Scientist: What is the target?

Colleague: A Nocardia protein with a DUF4189 domain, a family named for having no assigned function. The binder is a 64-residue helical minibinder.

Target sequence: MKKLTTTVLRVTLTAAIAGTLLGVSAGPAAADQDKWGAIAYSPSTGATGGARNYSTKARAERVAVDTCDKSDCRVMLNFVNKCGAVARASDNSWSWGRGPTRADATANAIGAATGRNPQIKQSVCTD
Starting binder: SQEEAIRFALRQIRKFVEKNGPIPYEQFRERMRAYLRASEVFSEAELDALFADDAYMRRLWRSL

Backbone model:
Amino acid sequence: MKKLTTTVLRVTLTAAIAGTLLGVSAGPAAADQDKWGAIAYSPSTGATGGARNYSTKARAERVAVDTCDKSDCRVMLNFVNKCGAVARASDNSWSWGRGPTRADATANAIGAATGRNPQIKQSVCTD
Amino acid sequence: SQEEAIRFALRQIRKFVEKNGPIPYEQFRERMRAYLRASEVFSEAELDALFADDAYMRRLWRSL
């Protein structure tokens, strides 16, 4: 039995720009920053955890898992500048959705369910 | 509004049916209730009353 695992990681460091002294950050510039969210779940317990408004995907994912607070918590989805939702069906299967609104994200999670009687377990929106 | 939530749910179920084929009445009820609960504009008592109207729910199902 052969396992094929190939991962290419690229890291780029960028030098700071000299001569920029203004710490003036107009409020609009802060409003333009990407805001990450994530939702985690526990397959064994059905617990969920959400995270919103983090500057990186990795941070949002860590917070979601920590918030879920079970030993088997794992990320189900991440998203940026939008909403995410997760649903669980009667057969304990899970589905998820993303969308520009909570209504869209929850609708997409329900629509993706292949099991019967899907119920929303968590939804999260970034600002 | 509750009326907007019903129209939205019907649109979503029509999309599901277009992709996956027709669904039986009981599955329509389940999906419809899931959307309406998620909309947060119905109490559980209001959902119970709405879904007790079998003739209305079958009319919606047939409209897909």
């Amino acid at each position: 039995m052969k396992k094929l695992t190939t991962t290419v990681l690229r890291v780029t460091l960028t030098a700071a720009i000299a001569g920029t002294l203004l710490g003036v950050s107009a409020g609009p510039a802060a409003a333009d920053q990407d805001k990450w969210g994530a939702i985690a779940y526990s397959p064994s317990t059905g617990a969920t955890g959400g995270a919103r408004n983090y500057s990186t995907k990795a941070r949002a994912e860590r917070v979601a898992v920590d918030t879920c607070d079970k030993s088997d918590c794992r990320v189900m989805l991440n998203f940026v500048n939008k909403c995410g939702a997760v649903a669980r069906a009667s057969d304990n299967s899970w589905s998820w959705g993303r969308g520009p609104t909570r209504a869209d994200a929850t609708a997409n999670a329900i629509g993706a369910a292949t099991g019967r009687n899907p119920q929303i377990k968590q939804s999260v929106c970034t600002d | 509004s509750q009326e907007e939530a019903i129209r939205f749910a019907l649109r979503q179920i029509r999309k599901f049916v277009e992709k996956n084929g027709p669904i039986p009445y009981e599955q329509f009820r389940e999906r419809m209730r899931a959307y309406l609960r998620a909309s947060e504009v119905f109490s559980e008592a209001e959902l119970d009353a709405l879904f007790a109207d079998d003739a209305y729910m079958r009319r919606l199902w047939r409209s897909l």

Scientist: Where does the binder sit?

Colleague: On a target helix offering Ala103, Thr106, Ala107, Ile110 and Gly111, the loop from Ala113 to Pro118, and the strand residues Gln119 and Ile120. That mixes a small, greasy helix face with a positive charge at Arg116 and exposed loop backbone. Nothing here is measured: the structures are modelled, and each effect comes from comparing a structure prediction model's interface scores. A candidate predicted to improve becomes the reference; any other is dropped.

Scientist: The first candidate carries Glu30→Ala and Arg31→Glu, both on binder helix 2. Glu30 forms a salt bridge with target Arg116, hydrogen-bonds to the backbone of Asn117 and packs against that residue. Arg31 hydrogen-bonds to the backbone of Ala113. Better binder, worse binder, or equivalent?

Colleague: Worse binder, by prediction, so the reference stays. The model no longer places the binder with confidence, so no new contacts can be read. Losing the negative charge opposite Arg116 probably contributes, but the two swaps can't be separated.

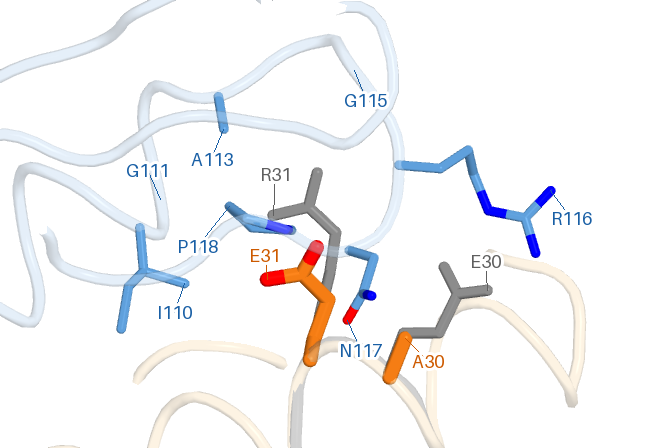
Glu30→Ala and Arg31→Glu, with old side chains in gray, new ones in orange and target residues, including Ala113, Arg116 and Asn117, in blue. These views use one predicted model apiece and draw its polar contacts as dashes; some don't hold up in repeat predictions, and the text doesn't count them.

Scientist: Next, Asn20→His and Arg37→Gln. Asn20, on helix 1, has no steady target contact; Arg37, on helix 2, hydrogen-bonds to target Gln119. Gain, loss or no change?

Colleague: A large predicted gain, and this becomes the reference. His20 now grazes Thr114, while Gln37 keeps only a light touch on Gln119. The contacts don't explain the size of the gain, since a hydrogen bond is given up.

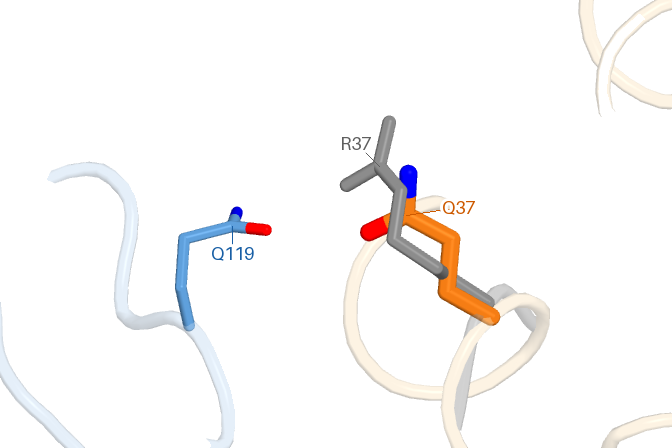
Arg37→Gln beside target Gln119.

Scientist: Now Glu30→Asp with Arg31→Glu. In the new reference, Glu30 keeps its contacts with Arg116 and Asn117, and Arg31 hydrogen-bonds to the backbone of both Ile110 and Ala113. What is the expected affinity change?

Colleague: A large decrease. The binder's placement becomes uncertain, so neither new residue has a readable contact. Asp keeps the negative charge but is shorter, so it may reach Arg116 less well; reversing the charge at 31 could matter just as much.

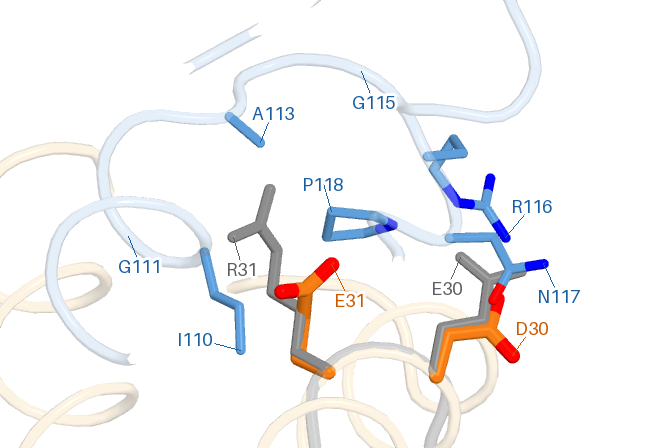
Glu30→Asp and Arg31→Glu, laid onto the earlier pose, near target Ala113, Arg116 and Asn117.

Scientist: Take Gln12→Met and Glu26→Val. Gln12, on helix 1, packs against Ala107; Glu26, on helix 2, lightly touches Arg116. Is the predicted effect on affinity enhancing, neutral or detrimental?

Colleague: Strongly detrimental. Yet Met12 still packs against Ala107 and Val26 still brushes Arg116, so the contacts barely change. One plausible factor is the loss of Glu26's negative charge near Arg116.

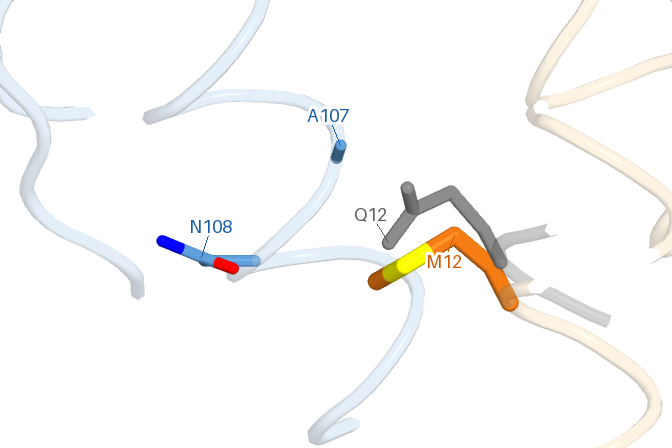
Gln12→Met near target Ala107 and Asn108.

Scientist: Glu30→His comes with Ala38→Glu. Glu30 holds Arg116 and Asn117 as before, and Ala38, also on helix 2, lightly touches Thr106, Ile110 and Ile120. Does this weaken the interaction?

Colleague: Yes, the model expects it to weaken greatly, and it offers no dependable pose. Glu38 would bring a charge to a spot edged by two isoleucines, a likely mismatch, though His30 also gives up the acid facing Arg116.

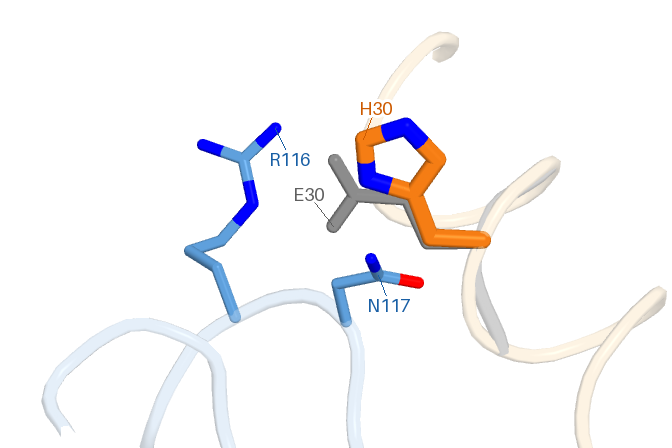
Glu30→His, laid onto the earlier pose, near target Arg116 and Asn117.

Scientist: Three swaps together: Glu30→Tyr, Tyr35→Arg and Ala38→Pro. Glu30 and Ala38 have the contacts already described. Tyr35, on helix 2, packs against Ala107 and Ile110 and hydrogen-bonds to the backbone of Gly111. Which ranks higher, this or the reference?

Colleague: The reference is predicted to bind far more strongly. The candidate's position can't be trusted, so its contacts are unknown. Proline tends to disrupt helices, which may be enough to upset helix 2, but all three swaps are suspects.

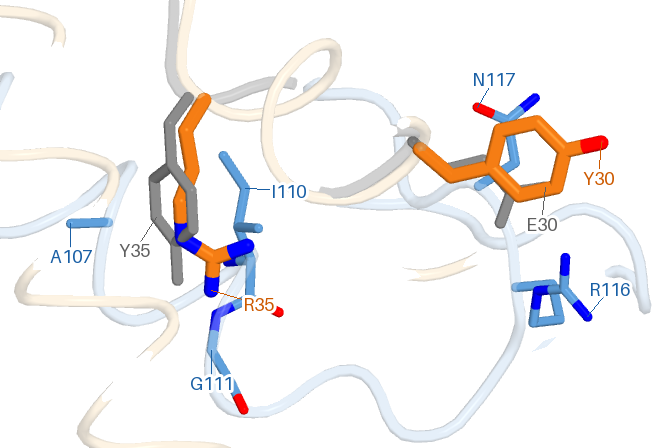
Glu30→Tyr and Tyr35→Arg, laid onto the earlier pose, near target Ala107, Ile110 and Arg116.

Scientist: Arg31→Tyr with Tyr35→Leu. Arg31 hydrogen-bonds to the backbone of Ile110 and Ala113; Tyr35 has its packing and its bond to Gly111. Better, worse or equivalent?

Colleague: Much the worse binder, by prediction, though it forms plenty of contacts. The binder shifts. Tyr31 packs against Ile110, Asn117 and Pro118 and hydrogen-bonds to Pro118's backbone, while Leu35 packs against Thr106 and Ala107. Phe8 gains Ala103 and Asp104, and Phe16 gains Ile110. But Gln27 no longer packs against Arg116, and Glu30 loses its salt bridge there and its hydrogen bond at Asn117. The new greasy packing probably doesn't repay those polar losses.

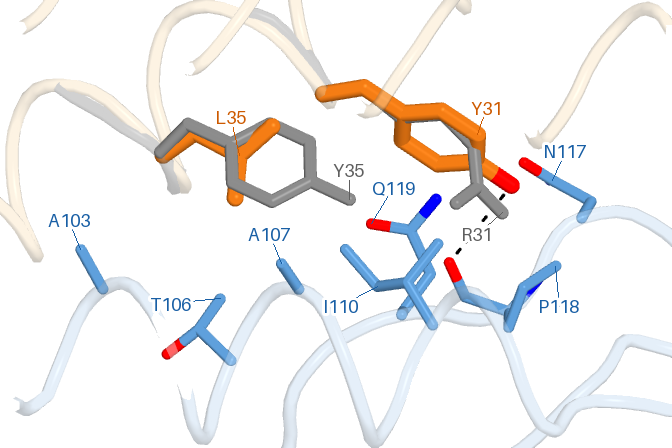
Arg31→Tyr and Tyr35→Leu, with the old binder laid onto the new pose, near target Ala107, Ile110 and Pro118.

Scientist: Glu30→Trp and Ala34→Phe. Glu30 bridges to Arg116, and Ala34, one turn further along helix 2, packs against Ile110. Gain, loss or no change?

Colleague: A heavy loss is predicted, with no reliable placement to inspect. Two bulky aromatics replace a compact acid and a tiny alanine, so crowding is a fair guess.

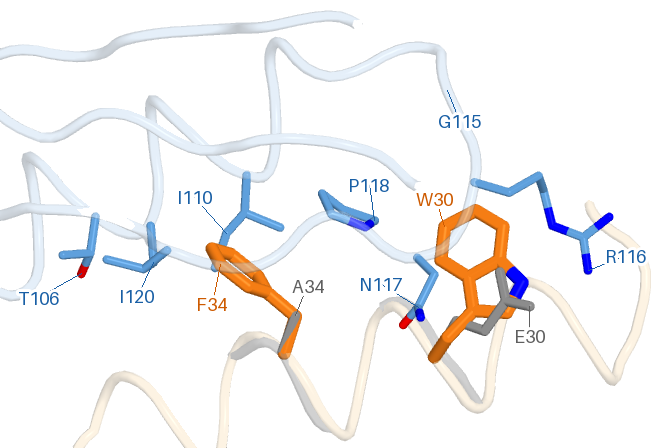
Glu30→Trp and Ala34→Phe, laid onto the earlier pose, near target Ile110, Arg116 and Asn117.

Scientist: Phe8→Arg and Glu30→Leu. Phe8, on helix 1, packs against Ala107; Glu30 is as before. What affinity change is expected?

Colleague: A steep decrease, and the interface is no longer modelled with confidence. The pair trades a greasy contact for a charge and a charged contact for grease, so each new side chain probably mismatches its surroundings.

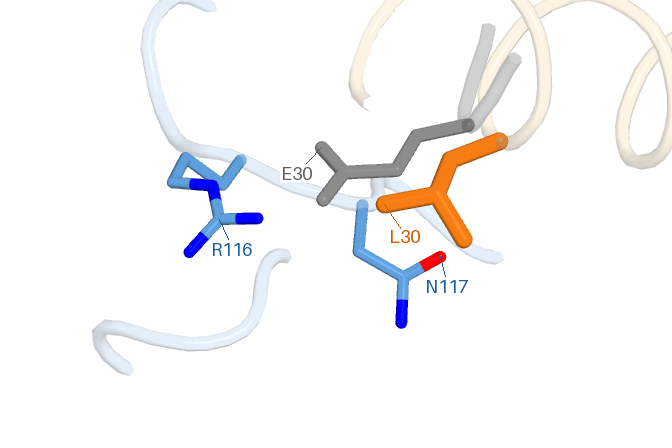
Glu30→Leu near target Arg116 and Asn117.

Scientist: Tyr35→His, Gln37→Met and Glu40→Asp. Tyr35 packs against Ala107 and Ile110 and bonds to Gly111's backbone; Gln37 skims Gln119; Glu40, in a loop, lightly touches Arg102. How would you classify the effect?

Colleague: Detrimental, by prediction, though not drastically. His35 keeps the packing but loses the hydrogen bond to Gly111, which may be part of the cost. Met37 still skims Gln119, and Asp40 has no steady contact. Phe8 gains packing on Ala103 and Phe16 on Gly111, evidently without making up the difference.

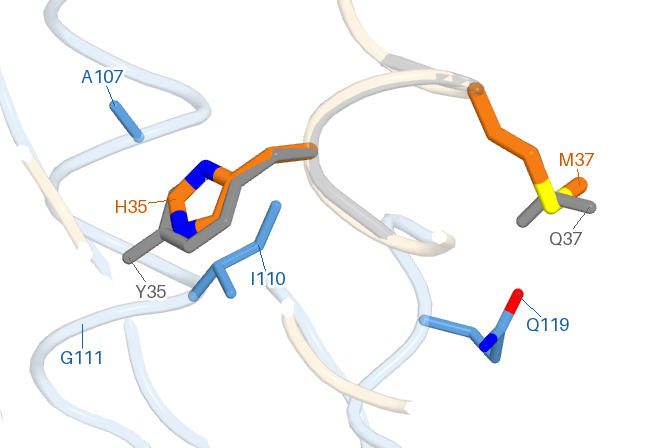
Tyr35→His and Gln37→Met near target Ala107, Ile110, Gly111 and Gln119.

Scientist: Phe16→Glu and Tyr35→Ile. Phe16, on helix 1, lightly touches Gly111 and Ala113, and Tyr35 makes its usual contacts. Does this weaken the interaction?

Colleague: Yes, severely, according to the model, which can't settle on a pose. Ile35 is greasy but can't make a side-chain hydrogen bond to Gly111, a possible reason; the new charge at 16 may hurt too.

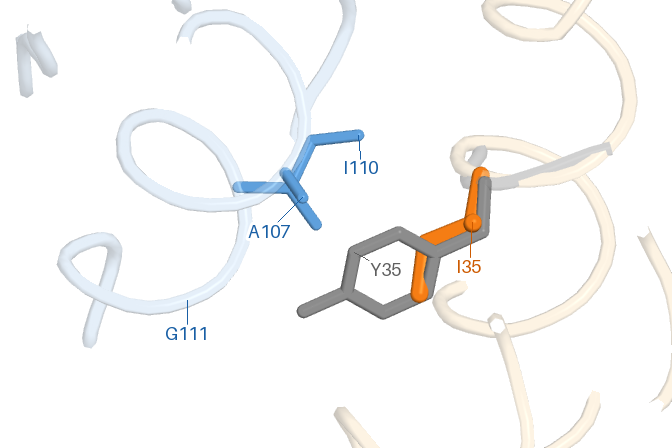
Tyr35→Ile, laid onto the earlier pose, near target Ala107, Ile110 and Gly111.

Scientist: Gln37→Arg, with Arg62→Glu on helix 4. Gln37 only skims Gln119, and Arg62 has no steady target contact. Which should bind more strongly, this or the reference?

Colleague: The reference, by a plain predicted margin. Arg37 regains the hydrogen bond to Gln119, and Glu62 still touches nothing steadily. The contacts don't account for the loss, but it fits the earlier gain when Arg37 became Gln. Neither comparison isolates position 37.

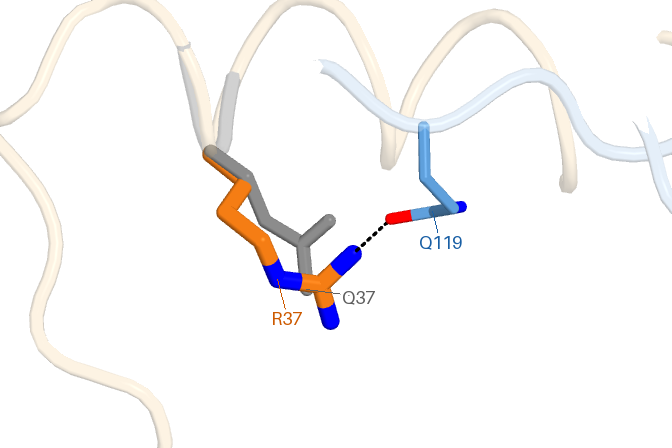
Gln37→Arg beside target Gln119.

Scientist: Phe8→Asp, Glu30→Gln and Gln37→Phe. The old residues pack against Ala107, bridge to Arg116 and skim Gln119, respectively. Better, worse or equivalent?

Colleague: A far worse binder is predicted, with the binding position unresolved. Gln30 is close to Glu in size but uncharged, so losing the charge may matter. Asp8 also puts a charge where an aromatic ring packed.

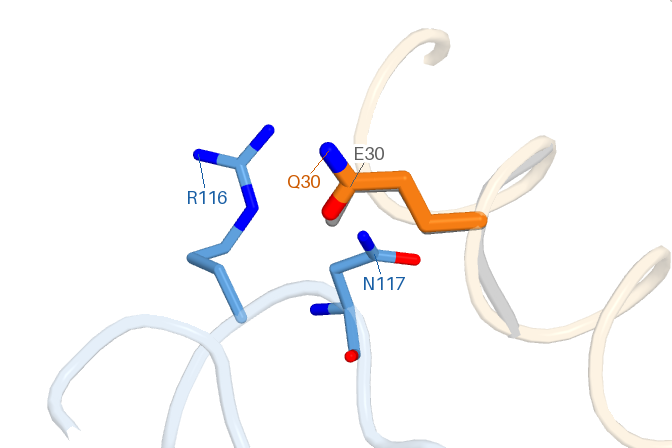
Glu30→Gln, laid onto the earlier pose, near target Arg116 and Asn117.

Scientist: Phe8→Ser and Gln27→Lys. Phe8 packs against Ala107, and Gln27, on helix 2, packs against Arg116. Gain, loss or no change?

Colleague: Another large predicted loss, again without a trustworthy pose. Ser is too small and polar to replace Phe's packing, and Lys27 would bring a positive charge towards Arg116. Either could be responsible.

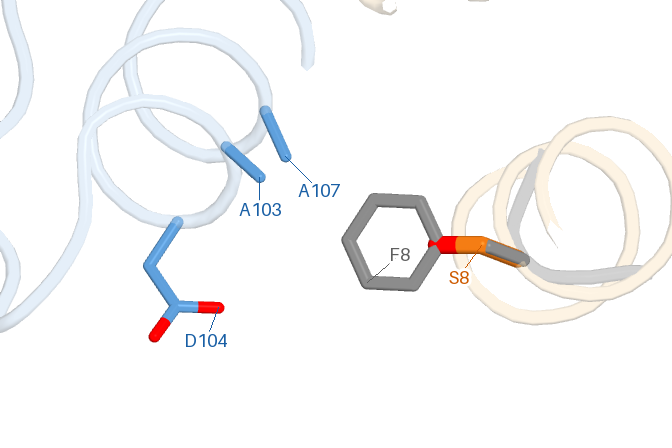
Phe8→Ser, laid onto the earlier pose, near target Ala103, Asp104 and Ala107.

Scientist: Phe8→Leu, Gln12→Leu and Glu30→Phe. Phe8 and Gln12 both pack against Ala107, and Glu30 bridges to Arg116. What change is expected?

Colleague: A large decrease, with no clear placement. Leu8 stays greasy, so the more obvious mismatch is Phe30, which can't pair with Arg116's charge. That remains a guess with three swaps in play.

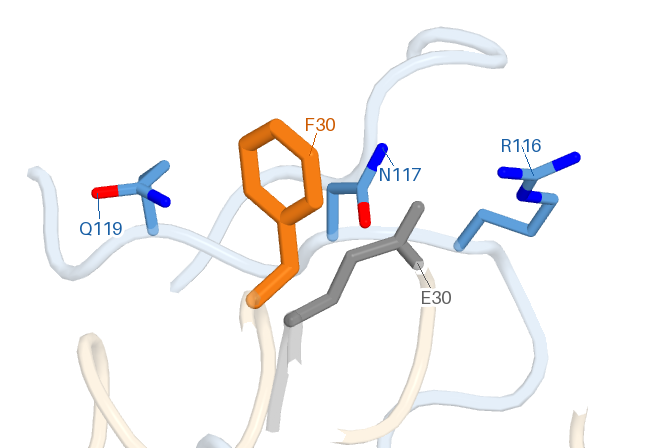
Glu30→Phe near target Arg116, Asn117 and Gln119.

Scientist: Glu3→Ala, Arg7→Ala and Ile13→Val, all on helix 1. None of the old residues has a steady target contact. Enhancing, neutral or detrimental?

Colleague: Enhancing, by a plain predicted margin, so this becomes the reference. The new residues don't touch the target steadily either, so the contacts offer no explanation, and the credit belongs to the trio.

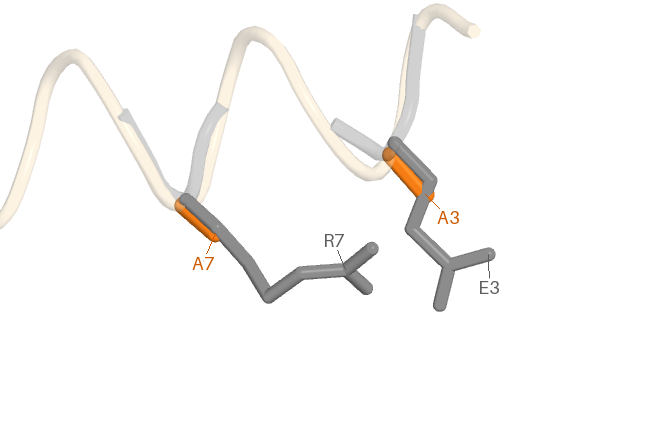
Glu3→Ala and Arg7→Ala, with no target residue close enough to be drawn.

Scientist: Gln12→Asn, His20→Arg and Gln27→Arg. Gln12 packs against Ala107, His20 grazes Thr114 and Gln27 packs against Arg116. Does this weaken the interaction?

Colleague: Yes, greatly, by prediction. Arg27 still packs against Arg116, but two positive charges now sit close together, a likely penalty. Asn12 merely grazes Ala107, Arg20 lightly touches Gly111 and Thr114, and Phe8 gains Ala103.

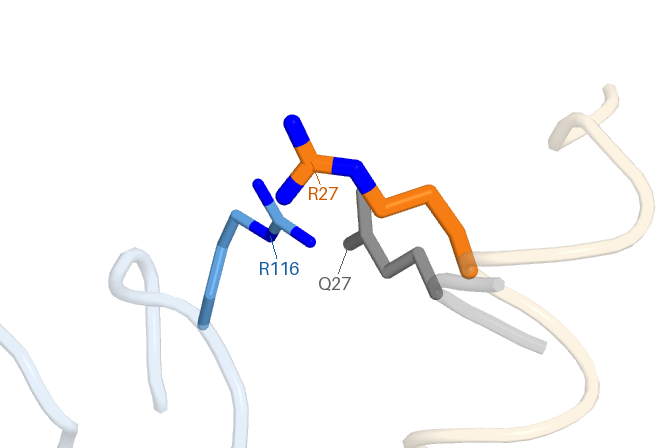
Gln27→Arg beside target Arg116.

Scientist: Ala34→Arg, Gln37→Leu and Leu64→Ala. Ala34 packs against Ile110, Gln37 skims Gln119, and Leu64, in a loop, has no steady contact. Which ranks higher?

Colleague: The reference, by a wide predicted margin; the candidate has no dependable pose. A long, charged Arg34 probably suits the spot beside Ile110 poorly, though the swaps aren't separated.

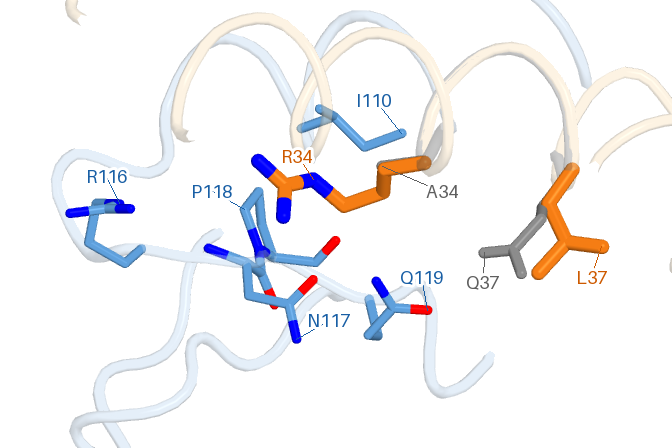
Ala34→Arg and Gln37→Leu, laid onto the earlier pose, near target Ile110, Arg116 and Gln119.

Scientist: Which design is best overall?

Colleague: The one combining Asn20→His and Arg37→Gln with Glu3→Ala, Arg7→Ala and Ile13→Val. It is predicted to be far better than the start, with a confidently modelled interface.

Final binder: SQAEAIAFALRQVRKFVEKHGPIPYEQFRERMRAYLQASEVFSEAELDALFADDAYMRRLWRSL

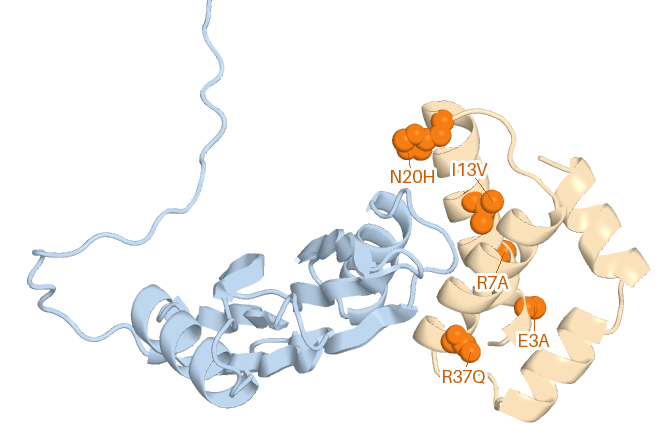
The whole final complex, with the target in pale blue, the binder in pale orange and the side chains that differ from the start as orange spheres.

Scientist: So what does this target want from a binder?

Colleague: The predictions favor an acid at 30, long enough to reach Arg116 and Asn117. Every replacement there, whether small, aromatic, greasy, neutral or the shorter Asp, falls in a losing set. They favor Phe at 8 against Ala107, and Tyr at 35, which joins packing on Ala107 and Ile110 to a hydrogen bond with Gly111's backbone. Small Ala34 suits Ile110, and Arg31 serves the backbone of Ile110 and Ala113.

Scientist: And what should be avoided?

Colleague: Extra positive charge at 27, beside Arg116; bulk or charge at 34; and charge at 8. Gln12 also looks worth keeping, as Met, Leu and Asn all appear in losing sets. At 37, Gln is favored over Arg despite making less contact. Helix 1 positions away from the target can still matter, as 3, 7 and 13 suggest together. All of this keeps one doubt: every candidate combined swaps, so no single position is proven, even in the model.